# Walking an antibody across an arginine-rich helix

The target is a DUF2000 domain-containing protein from Actinomycetes, and the chain used here may be only one domain of it. DUF stands for "domain of unknown function".

Target sequence: MQTKVALVLREDLPTAHAANTSAVLALSLGGRIGDSVGRDGEDASGGVHPGLNTHPIPVLTASAQELHLLLERARTTEGVQFVSLTETARRARDYEDYLTDLKATGAEELEYLGVIVHGPRSSVSRLTRRFSLL

The binder is an antibody Fv, made of a heavy-chain variable domain (HC) and a light-chain variable domain (LC). Residues are numbered sequentially along each chain, not by an antibody numbering scheme.

Starting binder: VH: EVQLLESGGGLVQPGGSLRLTCATSGFDISPTTMSWVRQAPGKGLEWVSSYSGGNDSTYYADSVKGRFTISRDNSKSTLSLHMNSLRAEDSALYFCAKSLEGLLFPMGFDSWGQGTLVTVSS VL: DIQMTQSPSTLSASVGDRVTITCRASQSISYSLAWYQQKPGKAPKLLIYTADTLESGVPSRFSGSGSGTEFTLTISSLQPDDFATYYCQHYTSYPYTFGQGTKVEIK

The predicted pose of the binder on its target:
């Protein structure tokens, strides 16, 4: 019924990387969950403002190991969707190189930059309650 | 083959102006982040300015902010640097550089021109 | 602004030597580091990006390592073509900055 979004970033990212990772993850999730955007608005001068995302998105931090654990739990949590971003994507020259390099990288070798999760409020809260705000 | 060719350098007095031009070929300049990097004689490399390919944003080193303007003409595949209020410390070899475009961020300069020399002296 | 500090400033070595150059960032840049080679009178040449990925056409004797604030460029067996000045550079955010350079000279 009620759903929640939470964004979890690796704790040691430079500011520019944290911002980019957040944008990439949010855009990717938005394409998957649908209906996340509200109605267009109008300002007092009659200007139209395209609708915004309607989910609050707390931005949390976690260690690299904690991000691995979060993904393991999310994969086995009913009703939860997720998107992850890895250093494999950041290093890639284009999307096809990303896919090739990802295929050559074992799960234990992945370095996560962040994870965004969406699902039932109780499930998302349980998955993310241990992490601190950025 | 990616090629970058700078021109427009020369001798100018303090307070003067110059316009540098970088002619490019062998790649699409439109989505590409382009930069100017300078090197004073016998010194190291210093980033000067960038023109972002994605959103036409411009960025400047503090030492040149307000005096230099970077611009791009996609139809001619050229990058320009308008330099005003020139100072002795602006004397350098000026390189045009092309960013290696990554999936998420530009990742350094994978192509460089040979540079054009700017000398500011009274 | 992120400052990049290289050491040593100058390095004397012989052909066949293993050469190591270090680069330190004043704050974390994760893996967003490039290494360049520059010979006198020439433009810089990209050797390594993302701290440890060789650019196409760069000999395998070059390698990079590190993350966060400390990075290393290694030449496993120095060749005559490798006498040059080497620069590290971060590309995490603007302004981009370079290390002051390391000149590798023949002993």
């Amino acid at each position: 019924m009620q759903t929640k979004v939470a964004l979890v970033l690796r704790e040691d990212l430079p500011t520019a990387h944290a911002a980019n990772t957040s944008a990439v993850l949010a855009l990717s999730l938005g394409g998957r969950i649908g209906d996340s955007v509200g109605r267009d608005g109008e300002d007092a001068s009659g200007g139209v403002h395209p609708g915004l995302n309607t989910h609050p998105i707390p931005v949390l931090t976690a260690s690299a190991q904690e991000l691995h654990l979060l993904l393991e739990r999310a994969r086995t949590t009913e009703g939860v969707q997720f998107v992850s971003l890895t250093e494999t994507a950041r290093r890639a020259r284009d999307y096809e190189d990303y896919l090739t390099d990802l295929k050559a990288t074992g799960a234990e070798e992945l370095e996560y930059l962040g994870v965004i999760v969406h699902g039932p409020r109780s499930s998302v809260s349980r998955l993310t309650r241990r992490f601190s705000l950025l | 083959e990616v090629q970058l060719l700078e021109s427009g350098g020369g001798l100018v007095q303090p307070g003067g102006s110059l316009r540098l031009t970088c002619a490019t070929s062998g790649f699409d300049i439109s989505p590409t982040t382009m930069s100017w990097v300078r090197q004073a004689p016998g010194k190291g490399l210093e980033w000067v300015s960038s023109y972002s390919g994605g959103n036409d944003s411009t960025y400047y080193a503090d030492s040149v902010k307000g005096r230099f303007t970077i611009s791009r003409d996609n139809s001619k595949s050229t990058l320009s640097l308008h330099m005003n209020s020139l100072r002795a410390e602006d004397s350098a070899l000026y390189f045009c550089a092309k960013s290696l475009e990554g999936l998420l961020f530009p990742m350094g300069f994978d192509s460089w021109g040979q540079g054009t020399l700017v000398t500011v002296s009274s | 602004d992120i400052q990049m500090t290289q050491s040593p400033s100058t390095l004397s070595a012989s052909v066949g030597d293993r050469v190591t150059i270090t680069c330190r960032a004043s704050q974390s840049i994760s893996y967003s580091l490039a290494w360049y080679q520059q010979k006198p009178g020439k433009a810089p040449k990209l050797l390594i990006y993302t701290a440890d990925t060789l650019e196409s056409g760069v000999p395998s004797r070059f390698s990079g390592s590190g993350s966060g604030t400390e990075f290393t460029l290694t030449i496993s067996s120095l060749q005559p073509d490798d006498f040059a000045t080497y620069y590290c550079q971060h590309y995490t955010s603007y302004p981009y900055t370079f290390g002051q350079g390391t000149k590798v000279e023949i002993k």

The structures, contacts and binding effects below all come from computation; none has been measured.

The site centers on a target helix and the loop that interrupts it. Target Arg90, Arg91 and Arg93 make it strongly positive, while Glu87, Asp94 and Asp101 add negative charge nearby. Val24, Leu85 and Ala89 offer a greasy patch, Tyr95 and Tyr98 an aromatic one, and Pro14, Ala16, His17 and Asn20 line another edge.

In the starting design, the third heavy-chain loop (CDR-H3) covers much of this surface. HC Leu103 sits against Ala92, Tyr95 and Tyr98, and HC Leu104 against the greasy patch. The light chain brings LC Tyr31 to Glu87, Arg91 and Glu111, and LC Asp52 to Arg91. This design is the first reference. Each candidate is compared with the reference of the moment and replaces it only if predicted to be better.

## 1. HC L104F + LC S30N + LC S32M

This candidate enlarges a CDR-H3 side chain and changes two serines in CDR-L1. Together the mutations are predicted to be severely damaging, so the reference stays. In the reference, HC Leu104 lies against target Val24, Leu85, Ala89 and Arg90, LC Ser30 touches Pro14, and LC Ser32 hydrogen-bonds to His17. The model cannot place the three replacements with confidence, so their contacts are unknown. Phe may be too bulky for the space Leu fills, but the three effects cannot be separated.

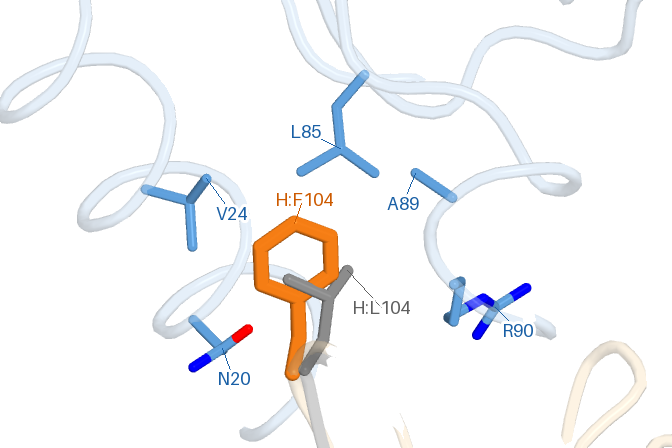
Close-up of HC L104F, with the old side chain gray, the new one orange, and target residues Asn20, Val24, Leu85, Ala89 and Arg90 blue. In every panel, a dashed line is a polar contact in that particular model; the text goes by what most predictions agree on, which may be fewer bonds.

## 2. LC I29L

Here one greasy CDR-L1 residue replaces another of the same size. The mutation is predicted to be tolerated, with no clear change in affinity, and the reference is kept. Both Ile29 and Leu29 only graze target Pro14 and His17. A few contacts shift elsewhere: HC Leu104 loses Val24, for example, while LC Ser30 gains a hydrogen bond to Glu87. A neutral result is plausible for so similar a side chain at the margin of the interface.

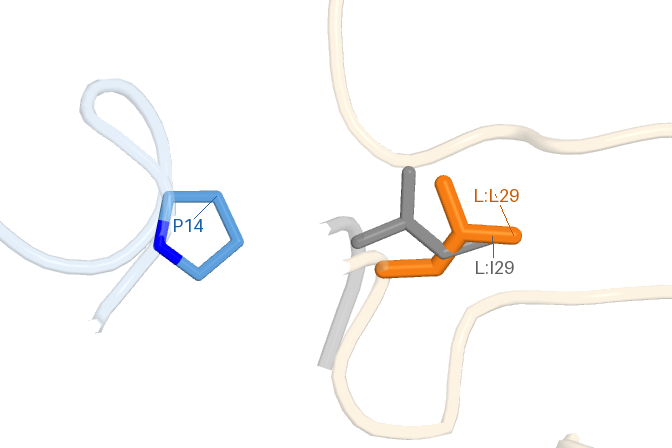
Close-up of LC I29L near target Pro14.

## 3. HC M107F

A flexible Met in CDR-H3 becomes an aromatic Phe. The candidate is predicted to bind more tightly than the reference, and M107F is carried forward. Met107 rests on target Arg91 and Arg93; Phe107 covers both and reaches Ala92 between them. HC Leu103 also gains a backbone-to-backbone hydrogen bond with Arg93, although HC Leu104 loses its contact with Val24. Because the mutation is alone, the predicted gain belongs to it. Aromatic rings often sit well against arginine side chains, which is a likely reason.

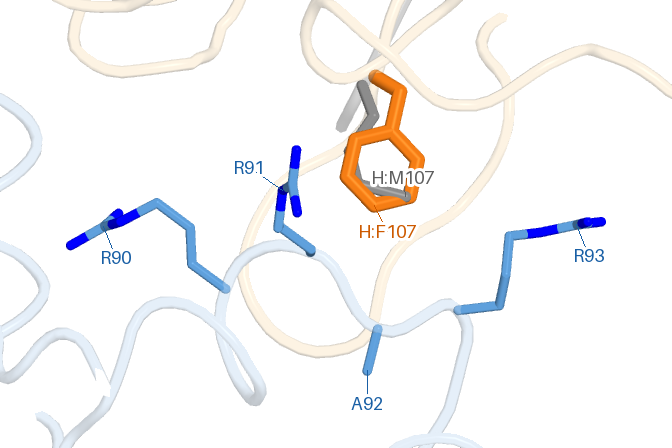
Close-up of HC M107F with target Arg90, Arg91, Ala92 and Arg93.

## 4. LC Y31K + LC T92P

One mutation swaps an aromatic CDR-L1 residue for a positively charged one; the other puts a proline into CDR-L3. Predicted affinity is much lower, and the reference does not change. LC Tyr31 had been lying against target Glu87, Arg91 and Glu111, with a hydrogen bond to Glu111, while LC Thr92 touched Pro14 and His17. Neither new residue has a reliable modelled position. Losing the aromatic ring of Tyr31 probably hurts, but the proline could be equally to blame.

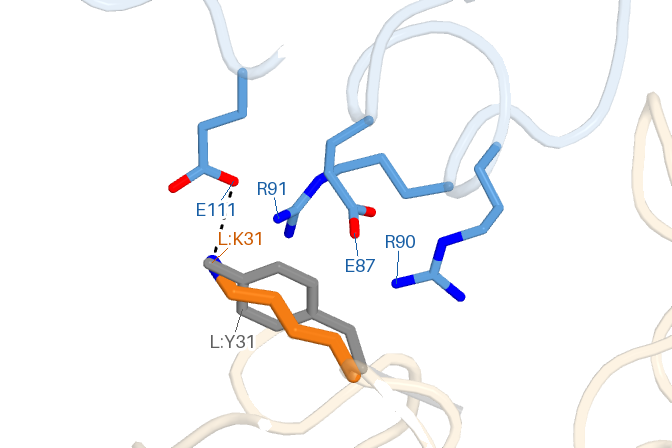
Close-up of LC Y31K with target Glu87, Arg90, Arg91 and Glu111.

## 5. HC F105Y + LC D52N

This candidate adds a hydroxyl to an aromatic CDR-H3 residue and removes the charge from an aspartate in CDR-L2. The pair is predicted to be tolerated, leaving affinity about level, and the reference is retained. HC Phe105 touches target Asn20, whereas Tyr105 leans on Arg90 instead. LC Asp52 forms a salt bridge with Arg91; Asn52 keeps a hydrogen bond to the same residue. That remaining polar contact may soften the loss of charge, though two opposing effects could also be canceling out.

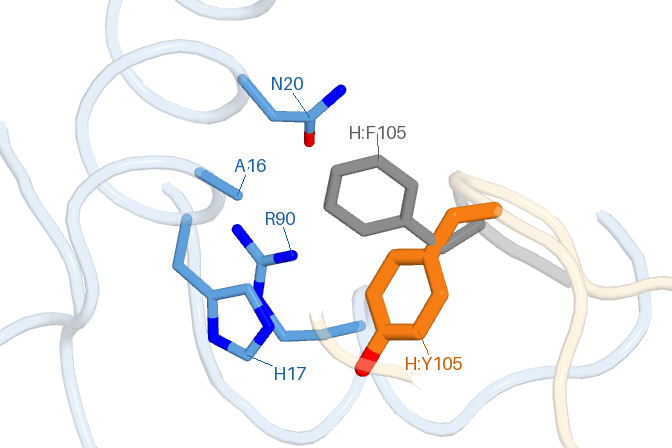
Close-up of HC F105Y with target Ala16, His17, Asn20 and Arg90.

## 6. LC S32D + LC T92V

A CDR-L1 serine gains a negative charge, and a CDR-L3 threonine becomes the similarly shaped but greasier valine. Together they are predicted to be advantageous, and both join the reference. LC Asp32 keeps the hydrogen bond to target His17 that Ser32 made and adds a salt bridge with Arg90. LC Val92 touches Pro14 and His17 just as Thr92 did. The new charge pairing is the more visible change and a reasonable explanation, but the valine's share is not isolated.

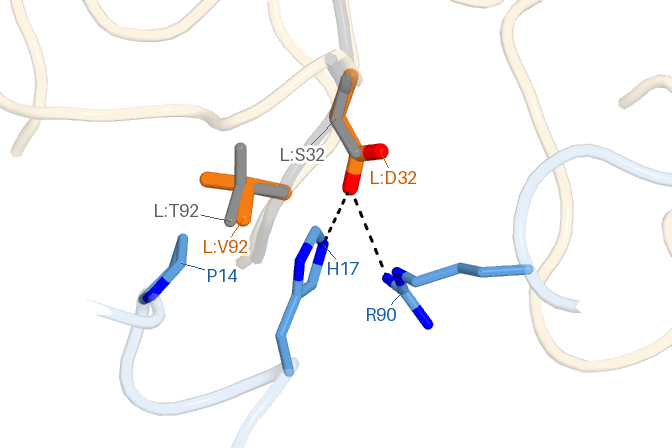
Close-up of LC S32D and LC T92V with target Pro14, His17 and Arg90.

## 7. HC F107E + LC S28M + LC T50P

Three loops change at once: CDR-H3 swaps its Phe for a charged Glu, CDR-L1 gains a Met, and CDR-L2 gains a proline. The candidate is predicted to bind far more weakly, so the reference stands. HC Phe107 had covered target Arg91, Ala92 and Arg93; Glu107 makes only slight contact in that area, despite its charge. LC Met28 gains Pro14, while LC Pro50 still touches Arg91 but loses the backbone hydrogen bond that Thr50 made to it. The loss of the aromatic surface at 107 is a likely contributor, though not a proven one.

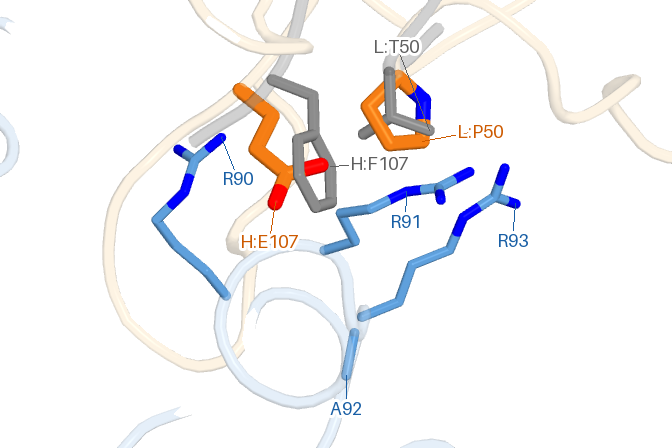
Close-up of HC F107E and LC T50P with target Arg90, Arg91, Ala92 and Arg93.

## 8. HC G102E + LC D32N + LC D52R

This set places a large charged residue at a CDR-H3 glycine, neutralizes LC Asp32 and reverses the charge of LC Asp52. It is predicted to be severely damaging, and the reference remains in place. HC Gly102 only brushes target Ala92 and Arg93, but the two aspartates form salt bridges with Arg90 and Arg91. None of the three new side chains settles into a dependable modelled position. Arg52 would bring positive charge toward an already positive surface, which probably costs affinity, yet the set cannot be untangled.

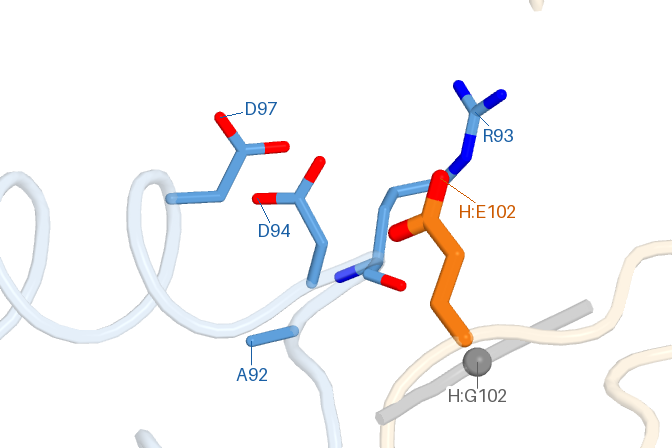
Close-up of HC G102E, with the variant laid onto the earlier design's pose, near target Ala92, Arg93, Asp94 and Asp97.

## 9. HC L104S + HC F107V + LC D32L

Two CDR-H3 residues shrink, Leu to Ser and Phe to Val, while a CDR-L1 aspartate becomes a greasy Leu. Predicted affinity falls sharply, and the reference is unchanged. The candidate alters three established contacts: HC Leu104 on target Val24, Leu85 and Arg90; HC Phe107 on Arg91, Ala92 and Arg93; and LC Asp32 with His17 and Arg90. The model gives no trustworthy placement for the replacements. Ser104 is small and polar, a poor match for a greasy patch, but any of the three could drive the drop.

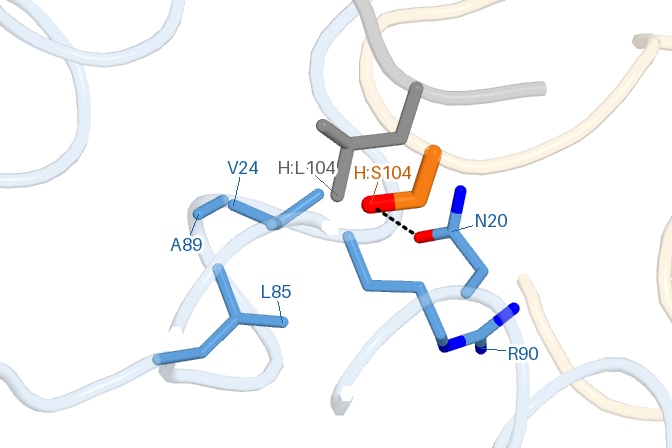
Close-up of HC L104S with target Asn20, Val24, Leu85, Ala89 and Arg90.

## 10. HC P31K + HC E101T + LC T53K

Two mutations introduce lysines, in CDR-H1 and CDR-L2, and the third removes a negative charge from CDR-H3. The candidate is predicted to bind more tightly, and all three mutations enter the reference. HC residue 31 has no lasting target contact before or after, and HC residue 101 merely skims target Arg93 in both forms. LC Thr53 hardly meets Arg91, whereas Lys53 hydrogen-bonds to that residue's backbone and forms a salt bridge with target Asp101. This charge pairing is the clearest candidate for the gain, though the other two mutations may contribute.

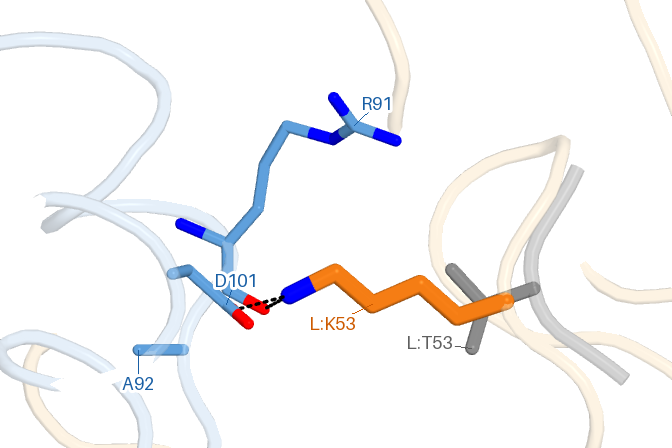
Close-up of LC T53K with target Arg91, Ala92 and Asp101.

## 11. HC F107M + LC Y31N

HC position 107 returns to its starting Met, and the CDR-L1 tyrosine becomes a smaller, polar Asn. The pair is predicted to be strongly damaging, so the reference holds. HC Met107 has only loose contact with the arginine-rich stretch that Phe107 covered. LC Asn31 still touches target Arg91 and hydrogen-bonds to Arg90, but it loses Glu87 and Glu111. Both mutations give up an aromatic ring, which may be the common thread; their separate costs remain unknown.

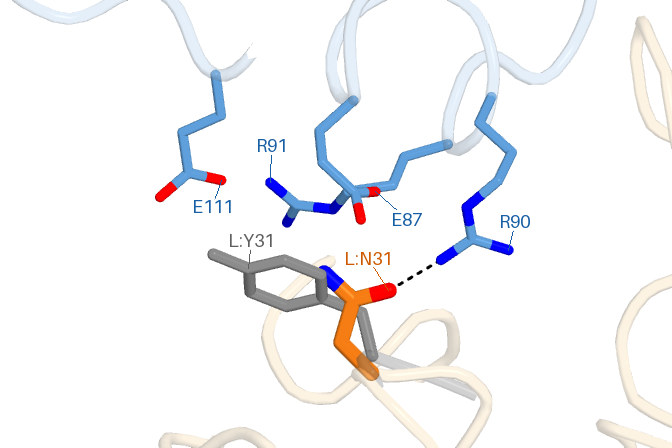
Close-up of LC Y31N with target Glu87, Arg90, Arg91 and Glu111.

## 12. HC L104V + LC D32Y

A CDR-H3 leucine is trimmed to valine, and a CDR-L1 aspartate becomes a large, uncharged tyrosine. The combination is predicted to bind much more weakly than the reference, which is kept. HC Leu104 contacts target Val24, Leu85, Ala89 and Arg90, while LC Asp32 pairs with Arg90 and hydrogen-bonds to His17. Neither replacement is modelled confidently. Tyr32 cannot supply the negative charge that Asp32 offers Arg90, a plausible cost, but the shorter Val104 may matter as well.

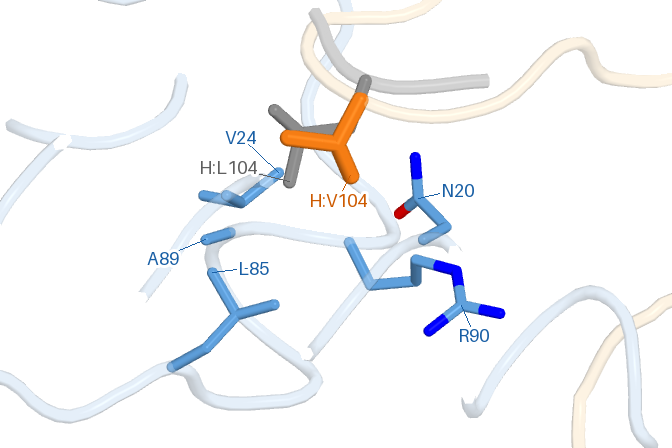
Close-up of HC L104V with target Asn20, Val24, Leu85, Ala89 and Arg90.

## 13. HC T33S + HC F107M + LC K53T

This candidate makes a small trim in CDR-H1 and restores the starting residues at HC 107 and LC 53. Predicted affinity is lower, and the reference carries on. HC residue 33 has no steady contact with the target in either form. HC Met107 again has only a light hold where Phe107 sat firmly, and LC Thr53 lacks the salt bridge that Lys53 makes with target Asp101. Losing that charge pairing is one likely cost, alongside the change at 107.

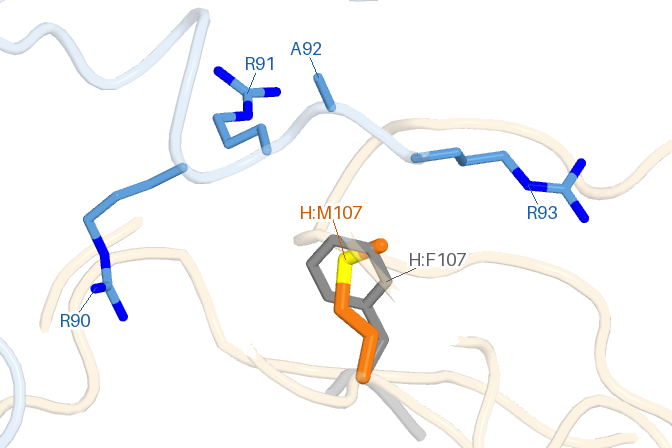
Close-up of HC F107M with target Arg90, Arg91, Ala92 and Arg93.

## 14. HC S52D

A single CDR-H2 serine becomes a negatively charged aspartate. It is predicted to be tolerated, with affinity essentially unchanged, and the reference is not updated. Neither residue has a steady target contact, so a neutral result is unsurprising. The one listed difference lies elsewhere: LC Ser30 loses its hydrogen bond to target Arg90.

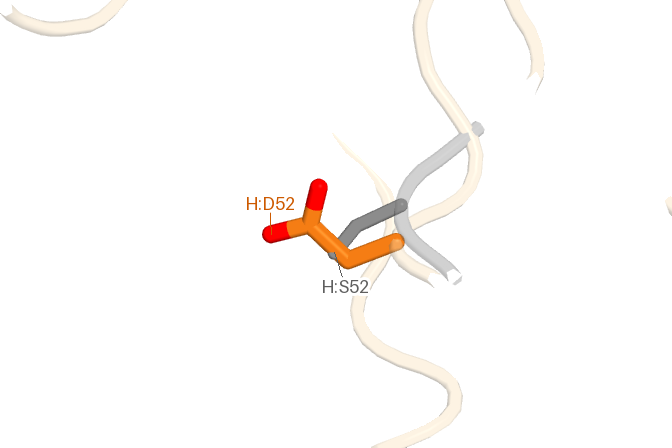
Close-up of HC S52D, where no target residue is close enough to be drawn.

## 15. LC S30G

In CDR-L1, Ser30 loses its side chain altogether and becomes glycine. The mutation is predicted to be advantageous, and S30G passes into the reference. This is surprising from the contacts alone. Ser30 touches target Pro14 and hydrogen-bonds to Glu87 and Arg90, whereas Gly30 makes only slight contact with Pro14 and His17. HC Leu103 regains Ala89, but LC Glu55 loses a salt bridge with Arg93. The contacts do not account for the improvement, though the mutation, being alone, can be credited with it.

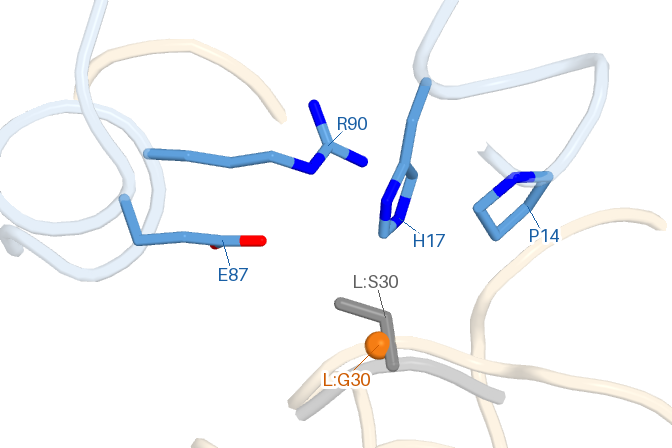
Close-up of LC S30G with target Pro14, His17, Glu87 and Arg90.

## 16. HC I29F + HC N55S + LC S93V

The mutations fall in CDR-H1, CDR-H2 and CDR-L3. As a set they are predicted to be tolerated, with no clear shift in affinity, and the reference does not move. The two heavy-chain positions lack steady target contacts before and after. LC Ser93 skims target Ala16, and Val93 loses even that. With so little interface involved, a neutral outcome is reasonable.

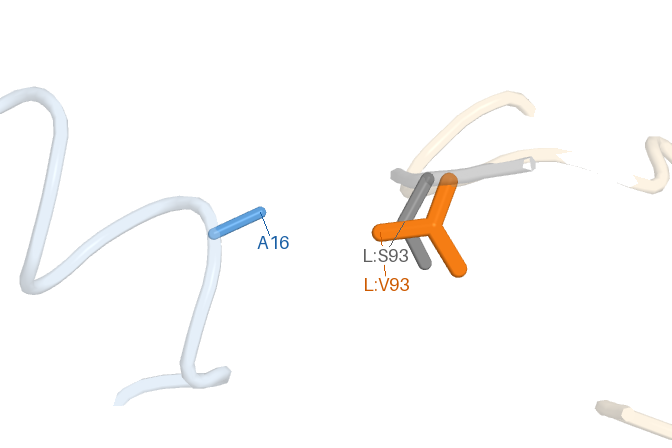
Close-up of LC S93V near target Ala16.

## 17. HC L100I + LC S28I + LC D32Y

One greasy CDR-H3 residue replaces another, while CDR-L1 gains an Ile at 28 and a Tyr at 32. The candidate is predicted to be severely damaging, so the reference survives intact. HC Ile100 actually contacts target Arg93 more firmly than Leu100 did, and LC Ile28 loses a faint touch on Pro14. LC Tyr32 gains surface contact with His17 and Arg90 and a hydrogen bond to Glu87, but the salt bridge to Arg90 is gone. That lost charge pairing may outweigh the added contacts, although the mutations are not separated.

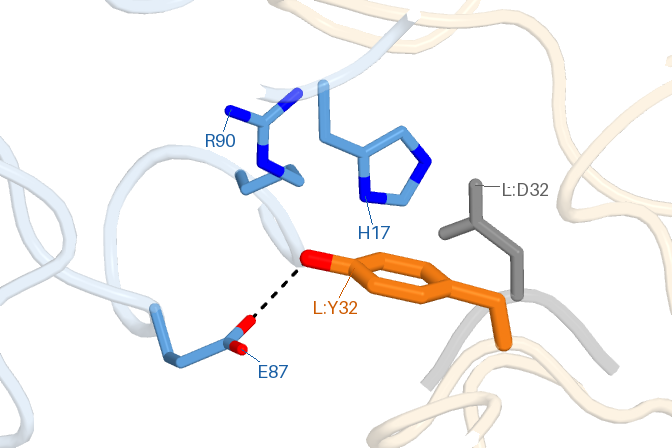
Close-up of LC D32Y with target His17, Glu87 and Arg90.

## The final design

The last reference is the best design overall. It carries HC P31K + HC E101T + HC M107F + LC S30G + LC S32D + LC T53K + LC T92V, and its predicted affinity is much higher than that of the starting binder.

Final binder: VH: EVQLLESGGGLVQPGGSLRLTCATSGFDISKTTMSWVRQAPGKGLEWVSSYSGGNDSTYYADSVKGRFTISRDNSKSTLSLHMNSLRAEDSALYFCAKSLTGLLFPFGFDSWGQGTLVTVSS VL: DIQMTQSPSTLSASVGDRVTITCRASQSIGYDLAWYQQKPGKAPKLLIYTADKLESGVPSRFSGSGSGTEFTLTISSLQPDDFATYYCQHYVSYPYTFGQGTKVEIK

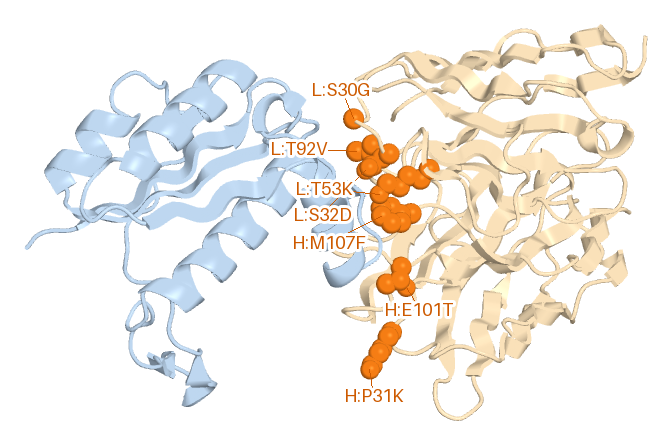
The whole final complex, with the target pale blue, the binder pale orange, and the side chains that differ from the start shown as orange spheres.

## What this target wants from a binder

The predictions favor greasy side chains at the center of CDR-H3. HC Leu103 meets Ala89, Ala92, Asp94, Tyr95 and Tyr98 of the target, but no candidate changes it, so its importance is inferred from contacts alone. HC Leu104 faces Val24, Leu85 and Arg90. Phe, Ser and Val there all appear in strongly weakened candidates, always alongside a change at LC 32, so keeping Leu is sensible rather than proven.

At HC 107, the predictions favor an aromatic ring over the arginine-rich stretch. Phe beats Met in a direct comparison; Glu, Val and a return to Met all occur in weaker candidates, each with other mutations.

The light chain does best in these predictions with negative charge facing the arginines. LC Asp32 pairs with Arg90, and every candidate that removes it is much weaker, though never through that change alone. LC Asp52 pairs with Arg91; Asn is tolerated there alongside HC F105Y, while Arg appears in a strongly damaging set. LC Lys53 suits the opposite need, a positive charge for target Asp101, with support only from combined mutations. LC Tyr31 is best left aromatic, since Lys and Asn both appear in much weaker candidates.

LC 30 is a reminder that contacts are not everything: glycine is predicted to be better than serine despite touching less. What to avoid, then, is added positive charge facing the arginines, loss of the aromatic residues at HC 107 and LC 31, and, more tentatively, proline at LC 50 or 92. Positions far from the target, such as HC 52, seem to have little influence either way.